The target was a peptidase C39 domain-containing protein from Dysgonomonas, with this sequence: MKASHFYIVNLVSSFLSARNIVHNRNVLKVQYEFEPKKSSIVTIANLLKDYDLQSRTYLADFDTLQKERKNAFLHLRISDGRFVMLKNISTDGNVTFFDPVINKNIQISKPAFLKLWSNVVIYSNESVVKSSNKKCEKVRS

The starting design was a 64-residue minibinder: SYTLADLIMLAKNFGAEEEFAATAREVREAERNGVPPEEIRRMRRQFLRAIARYLGIEFVGDVD

This is the structural model for those sequences.
């Protein structure tokens, strides 16, 4: 069992912040607490739907991942599987990702990344037709 | 390539653990019974593709 299942809230909040999407972490936490499959992509996708983001999951090679130049979620073979957020891939193939379990950006080489990465990537993009999202709230000060 | 443990992990992390429990058992039994390694690799690839098909996951690039 993973040490913390609450890391999904940190992950989604960091993704929304990277997209400059206003959100309230306590609202995310409450929504997360009602999800039946806490540490799964289903939970991530459901949390993002309230912000008009649609998720698509791919099995991809590294070249495709490097060319997309987007923030994305990655599935890593750490412990029982861990979702992280891709931050950057350099031209030399060095990968930087946010690990929400330790709340830090980690940079590793391409060979090290390929040993960890399951080849699963999730892209979440705004819907074609925007709607009023009543769950999208300002960050409290 | 994917081990059986990797495939069980994928099924679980994508909310499909119950749907693939029997498949995982079948591959585990084949591994225990000494089925040739090339056959095991084929069974694992088929398992991965079944997971992807069930979840609507698309393959992009040179992923085997």
């Amino acid at each position: 069992m993973k040490a913390s299942h609450f890391y999904i809230v940190n992950l989604v909040s960091s993704f929304l912040s990277a997209r400059n999407i206003v959100h309230n972490r306590n609202v995310l936490k409450v929504q997360y607490e009602f999800e039946p499959k806490k540490s799964s992509i289903v939970t991530i996708a459901n949390l993002l739907k309230d912000y008009d983001l649609q998720s698509r999951t791919y099995l991809a090679d590294f070249d495709t991942l490097q060319k997309e130049r987007k923030n994305a979620f990655l599935h890593l073979r750490i412990s029982d599987g861990r979702f992280v957020m891709l931050k950057n891939i350099s031209t030399d193939g060095n990968v930087t990702f946010f690990d929400p379990v330790i709340n830090k950006n980690i940079q590793i080489s391409k060979p090290a990344f390929l040993k960890l990465w399951s080849n699963v990537v999730i892209y979440s993009n705004e819907s074609v037709v925007k709607s009023s999202n009543k769950k999208c709230e300002k960050v409290r000060s | 390539s994917y081990t059986l443990a990797d495939l069980i992990m994928l099924a679980k992390n994508f909310g499909a653990e119950e749907e693939f429990a029997a498949t995982a058992r079948e591959v585990r039994e084949a591994e225990r019974n000494g089925v040739p390694p090339e056959e095991i690799r084929r069974m694992r690839r088929q398992f991965l593709r079944a997971i992807a098909r069930y979840l609507g996951i698309e393959f992009v690039g040179d992923v085997d």

The site combined strands (target T57 to L59, H75, F83 and V120), helical residues such as I41 and T64, and surrounding loops. The binder's first helix lay against the region around target I41, H75 and R77, while its C-terminal tail ran alongside target T57 to D61.

Every structure and binding effect here was computed, not measured. Each candidate was built on the best design so far, the incumbent, and compared with it.

## Candidate 1

The edits were F to A at position 14, I to E at 57 and F to Q at 59. Against the incumbent, this variant lost heavily on predicted affinity. It could not be placed reliably on the target. Binder F14 had rested against target I41, T57 and V120, and binder I57 and F59 against target L59, so stripping away that hydrophobic surface was a plausible cause.

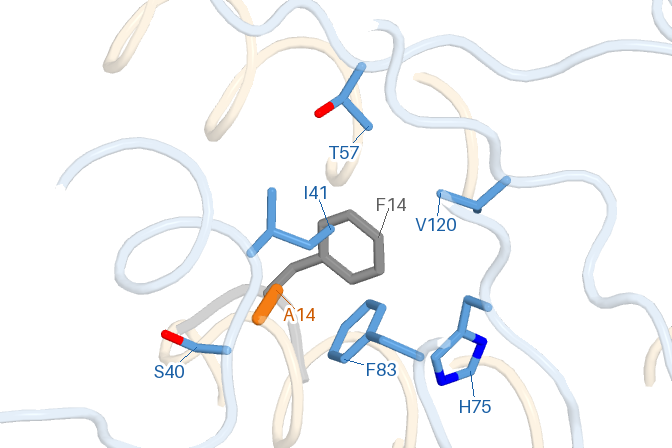
F to A at position 14 near target I41, T57 and V120, with the old side chain gray, the new one orange and target residues blue. These views use one predicted model apiece and draw its polar contacts as dashes; the text counts only contacts that most of the models share.

## Candidate 2

With I to V at position 57, the target was predicted to be engaged far worse than by the incumbent. The isoleucine had lain along target T57, Y58 and L59. Valine is only one carbon smaller, which suggested a sensitive fit, but no dependable bound structure emerged to confirm it.

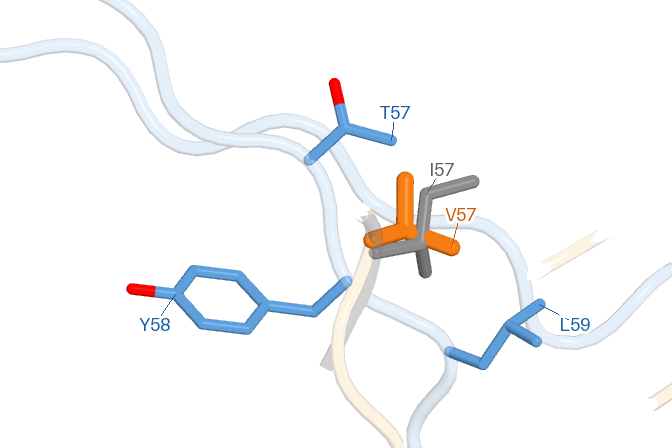
I to V at position 57 beside target T57, Y58 and L59.

## Candidate 3

After F to I at position 14, the modelled interaction lost strength against the incumbent. The binding geometry became uncertain. Isoleucine is still hydrophobic, but it branches close to the backbone and may have fitted poorly between target I41 and V120.

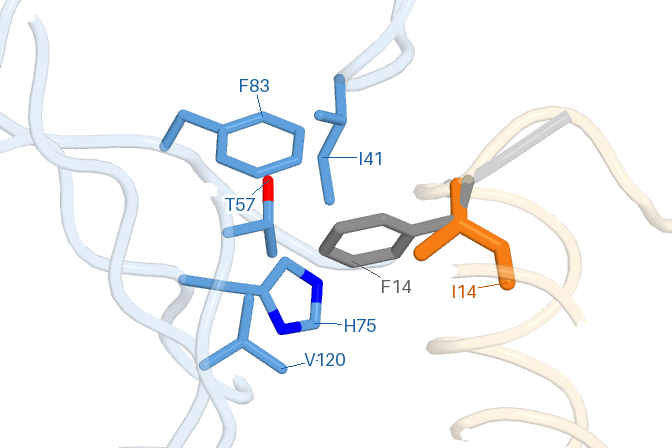
F to I at position 14 near target I41, T57 and V120.

## Candidate 4

Next came L to I at position 10, N to K at 13 and F to L at 59, a set predicted to bind far more loosely than the incumbent. Its placement was unresolved. Binder N13 had nestled against target H75 and F83 and hydrogen-bonded to the backbone of D80. A long, charged lysine might not do the same, though the other edits could have contributed.

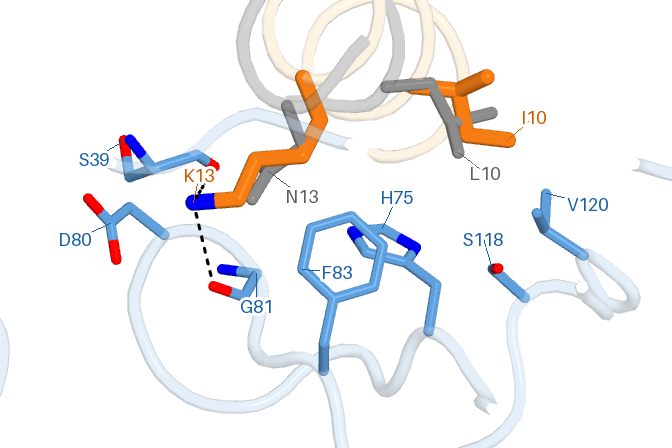
N to K at position 13 and L to I at 10 near target H75, D80, F83 and V120.

## Candidate 5

The edit F to Y at position 14 was computed to be strongly unfavorable for binding. No trustworthy complex resulted. Tyrosine adds a hydroxyl to the ring, which may have lacked room or a polar partner near target I41 and V120.

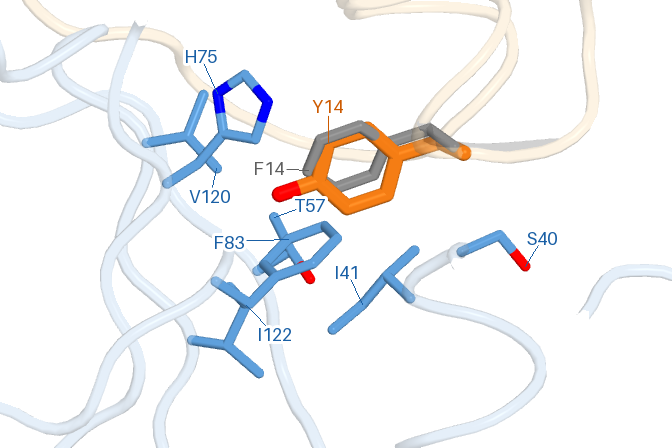
F to Y at position 14, laid onto the earlier pose, near target I41, T57 and V120.

## Candidate 6

With L to Y at position 48, the variant fell far behind the incumbent on predicted affinity. Binder L48 had reached from the third helix to target L59. The larger ring may have crowded that junction, although no clear binding mode was found.

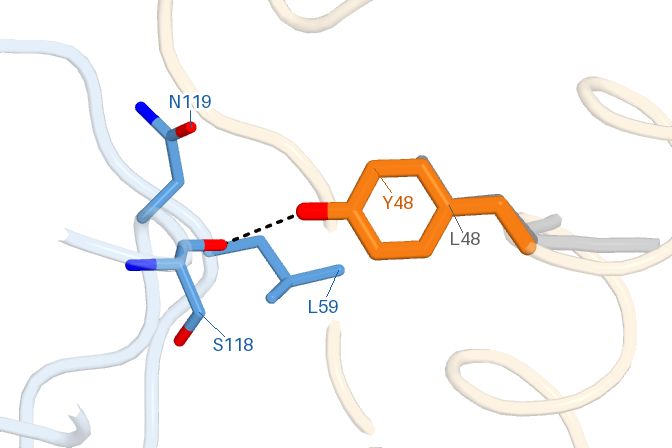
L to Y at position 48 near target L59, S118 and N119.

## Candidate 7

With I to V at position 57, E to I at 58 and F to L at 59, the target was expected to be engaged worse than by the incumbent. All three kept their partners, and binder I58 added a backbone hydrogen bond to target T57. Smaller side chains at 57 and 59 may have filled the space less well, yet the setback was milder than with valine alone.

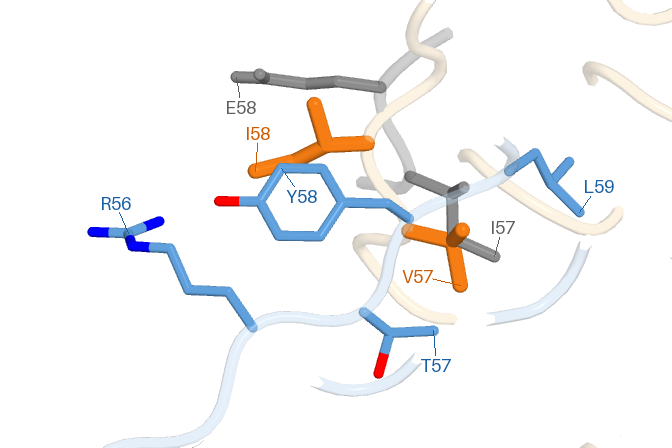
I to V at position 57 and E to I at 58 along target R56 to L59.

## Candidate 8

After V to A at position 35, the modelled interaction gained strength over the incumbent. This loop residue made no lasting contact with the target before or after, so the interface did not explain the gain. The variant became the incumbent.

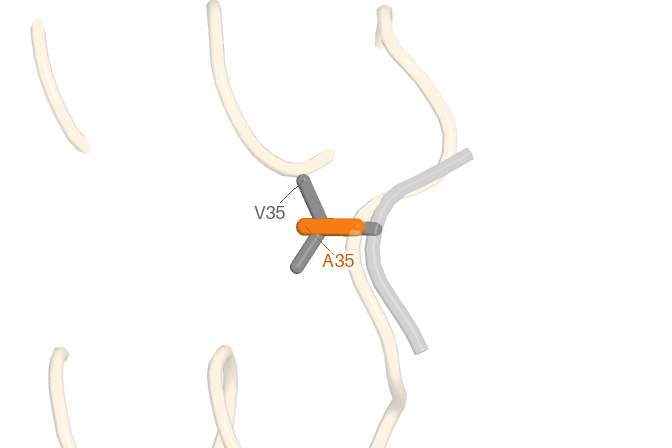
V to A at position 35, with no target residue close enough to draw.

## Candidate 9

The edit I to T at position 8 left predicted binding about level with the incumbent. Neither residue made steady contact with the target, though binder F14 gained a contact with target F83. The edit was not kept.

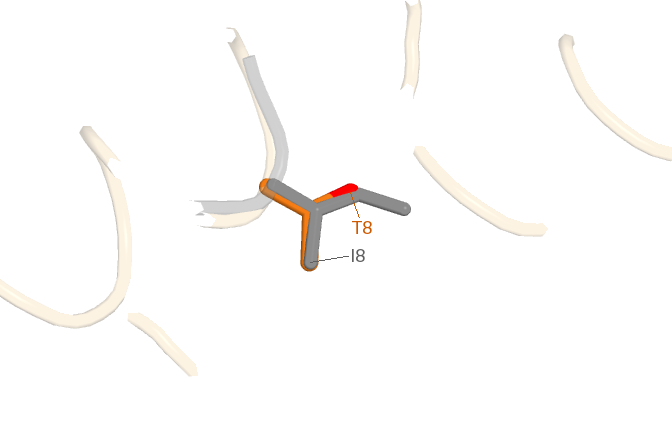
I to T at position 8, with no target residue close enough to draw.

## Candidate 10

Together, I to T at position 8, F to L at 14 and D to E at 62 were computed to be strongly favorable for binding. Binder T8 stayed clear of the target, and E62 kept the backbone hydrogen bond to target D61. Where the phenylalanine had pressed against target I41 and V120, L14 only brushed them, along with S40 and V42.

Elsewhere, new hydrogen bonds joined binder Y2 to target N119 and binder N13 to target H75. The smaller leucine may have let the helix settle, but it was never tested alone, and T8 had been neutral by itself. All three edits passed into the new incumbent.

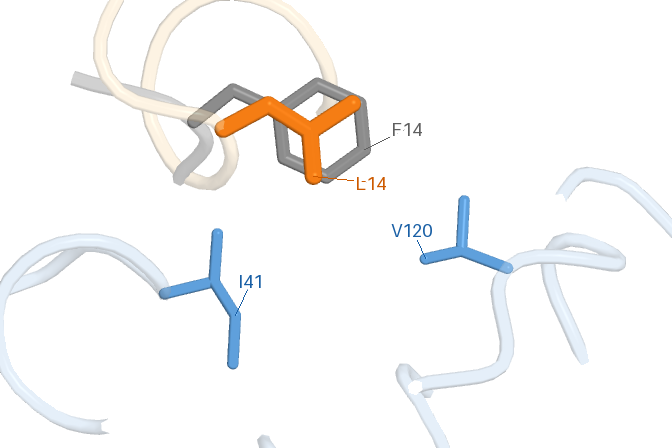
F to L at position 14 beside target I41 and V120.

## Candidate 11

The variant with V to T at position 60 lost by a wide margin on predicted affinity. Its backbone hydrogen bonds to target L59 and D61 survived, but the contacts with target Y58 and T64 disappeared. Threonine has valine's shape with a hydroxyl replacing a methyl, so this spot appeared to need a nonpolar surface.

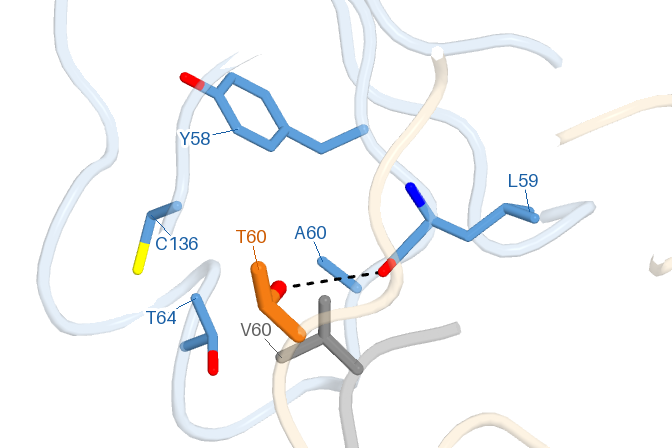
V to T at position 60 near target Y58, L59 and T64.

## Candidate 12

With Y to R at position 2, I to N at 57 and E to Y at 58, modelled engagement was far worse than the incumbent's. Binder R2 kept the hydrogen bonds to target S118 and N119 but brought positive charge near target R77, while binder N57 lost contact with target L59. The binder shifted, losing the salt bridge between its D6 and target R77 and the backbone bonds from its positions 58 and 60 to target L59. Both charge repulsion and a loosened tail were plausible causes.

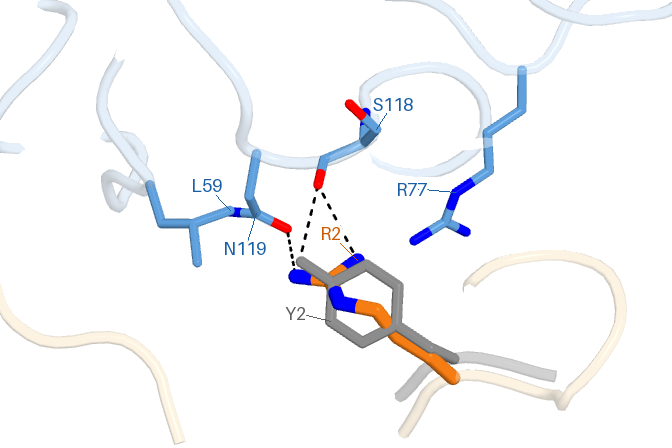
Y to R at position 2 near target R77, S118 and N119.

## Candidate 13

After L to Y at position 10, the predicted interaction lost much of its strength, and no convincing complex formed. The leucine had only grazed target H75, S118 and V120, but light contact need not mean room for an aromatic ring.

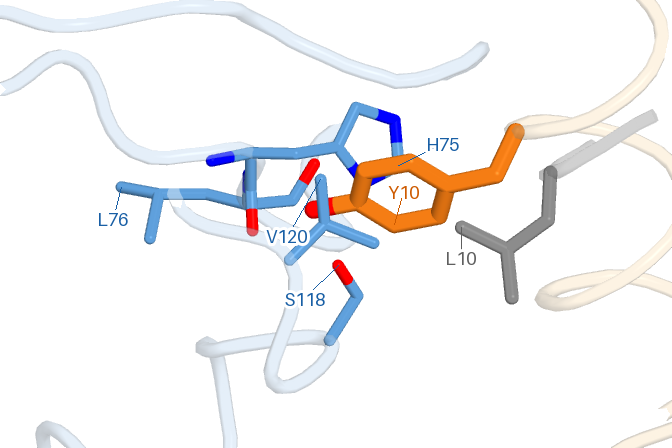
L to Y at position 10, laid onto the earlier pose, near target H75, S118 and V120.

## Candidate 14

The combination of D to E at position 6, I to M at 57 and V to L at 63 was predicted to be far looser than the incumbent. Binder E6 kept the salt bridge to target R77, M57 additionally reached target V120, and L63 reached target L59. Binder M9, however, lost touch with target H75. The added contacts did not translate into a better fit, and no single edit could be blamed.

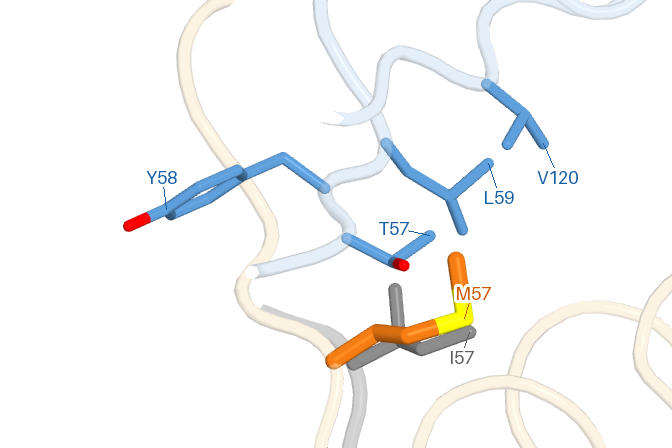
I to M at position 57 near target T57, Y58, L59 and V120.

## Candidate 15

The edit E to N at position 19 was computed to be roughly neutral for binding. The glutamate had only skimmed target K37, and asparagine made no steady contact, so that pairing probably mattered little. The incumbent stayed.

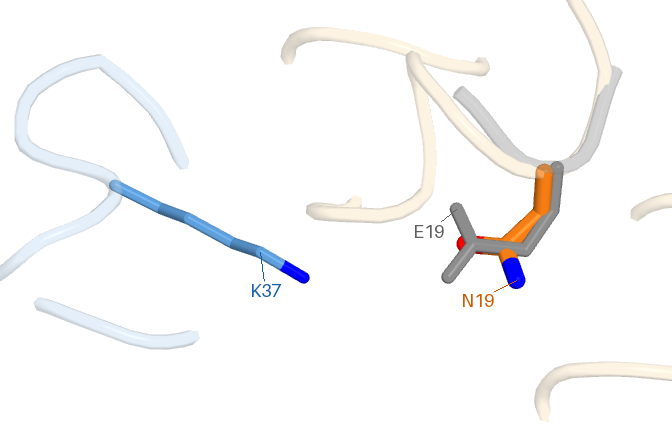
E to N at position 19 near target K37.

## Candidate 16

With L to F at position 14, E to M at 19 and V to F at 60, the variant lost heavily on predicted affinity. Binder F14 sat against target I41, T57, F83 and V120, while M19 stayed clear. Binder F60 added contact with target A60 but lost the backbone bond to D61. The hydrogen bonds to target N119 and H75 gained in candidate 10 also vanished, consistent with bulkier rings disturbing the fit.

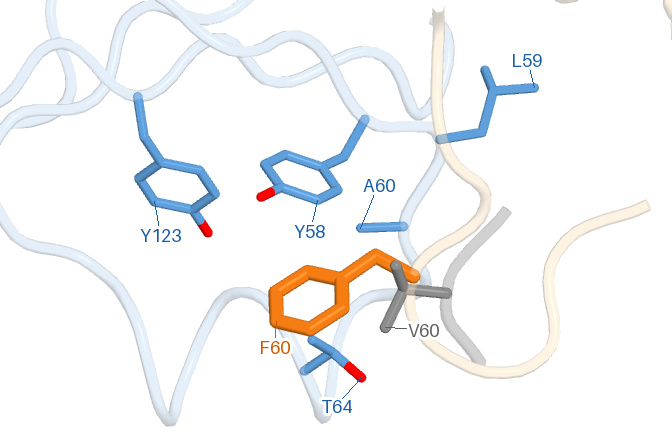
V to F at position 60 near target Y58, A60 and T64.

## Candidate 17

With G to A at position 15, G to A at 61 and E to Q at 62, the target was expected to be engaged far worse than by the incumbent. The bound arrangement was unclear. Binder G15 and E62 had made backbone hydrogen bonds to target K37 and D61, respectively. Glycine permits turns that alanine resists, so either loop may have been strained.

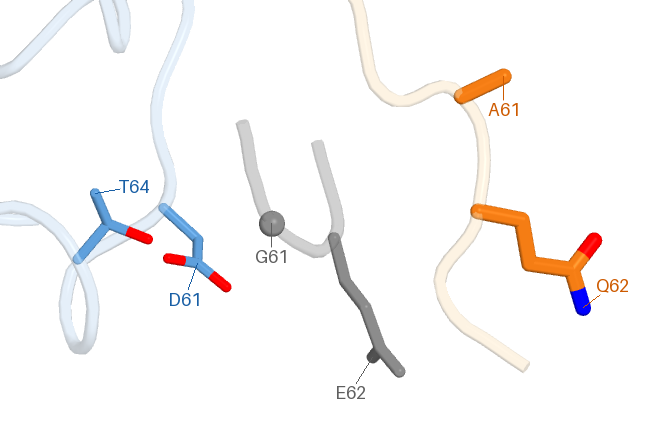
E to Q at position 62 and G to A at 61, laid onto the earlier pose, near target D61 and T64.

## Candidate 18

After G to S at position 15, E to D at 58 and F to I at 59, the modelled interaction was much weaker than the incumbent's. Binder S15 traded the backbone bond to target K37 for a hydrogen bond to S40 and contact with V42. Binder D58 and I59 kept their partners, but binder N13 lost its bond to target H75, and binder V60 left target Y58. Both helix and tail seemed to have been disturbed.

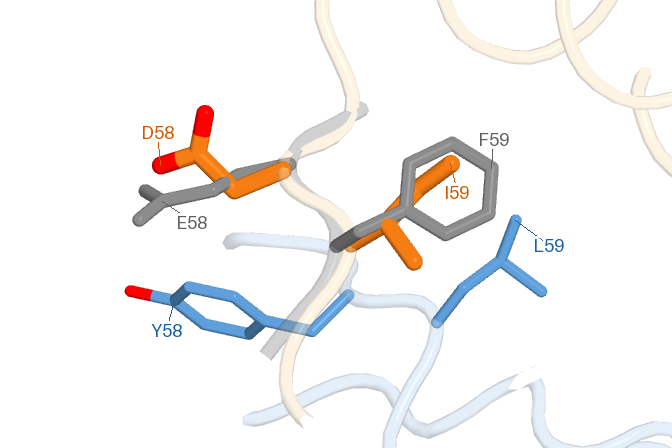
E to D at position 58 and F to I at 59 beside target Y58 and L59.

## Candidate 19

The edit M to R at position 9 was predicted to be strongly unfavorable for binding. Methionine had spanned target H75, R77, D80 and G81, whereas arginine touched only D80, and binder N13 lost its hydrogen bond to H75. Despite the nearby acid, this patch appeared to prefer an uncharged side chain, perhaps because of target R77.

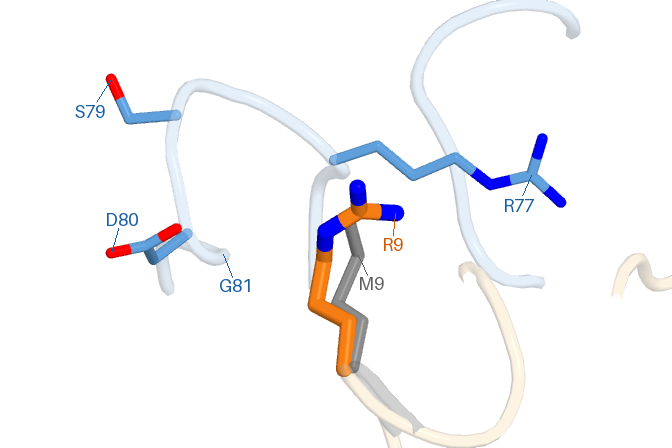
M to R at position 9, with the old binder laid onto the new pose, near target R77, D80 and G81.

## What the target wants

The best design was candidate 10, predicted to bind far better than the start. It carried V to A at position 35, I to T at 8, F to L at 14 and D to E at 62, and its modelled interface was a confident one.

Its sequence was: SYTLADLTMLAKNLGAEEEFAATAREVREAERNGAPPEEIRRMRRQFLRAIARYLGIEFVGEVD

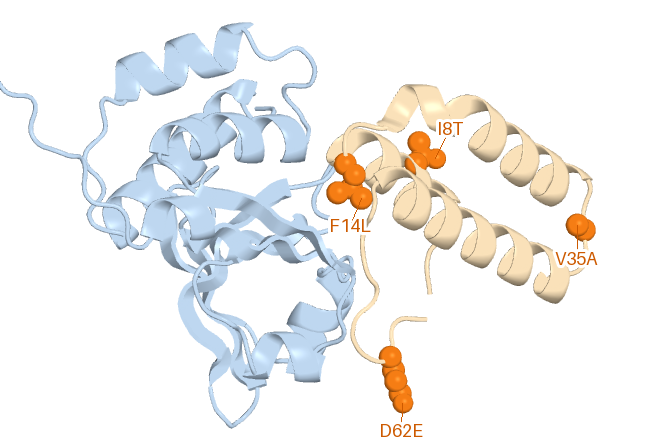
The final complex, with the target pale blue, the binder pale orange and side chains that differ from the start as orange spheres.

Along the binder's first helix and flanking loops, the predictions favored Y2 hydrogen-bonding to target S118 and N119, an acidic D6 opposite target R77, an uncharged M9 across target H75, and a small polar N13 bonding to H75. Glycine at 15 supplied a backbone bond to target K37. Leucine at 14 belonged to the best combination, while isoleucine and tyrosine each fared worse than phenylalanine.

In the tail, the predictions favored backbone hydrogen bonds from binder 58, 60 and 62 to target L59 and D61. Hydrophobic side chains surrounded them: binder L48, I57 and F59 on target L59, and binder V60 on target Y58 and T64. The changes to avoid, by these predictions, were tyrosine at 10, 14 or 48, positive charge near target R77, a shorter side chain at 57 and a polar one at 60.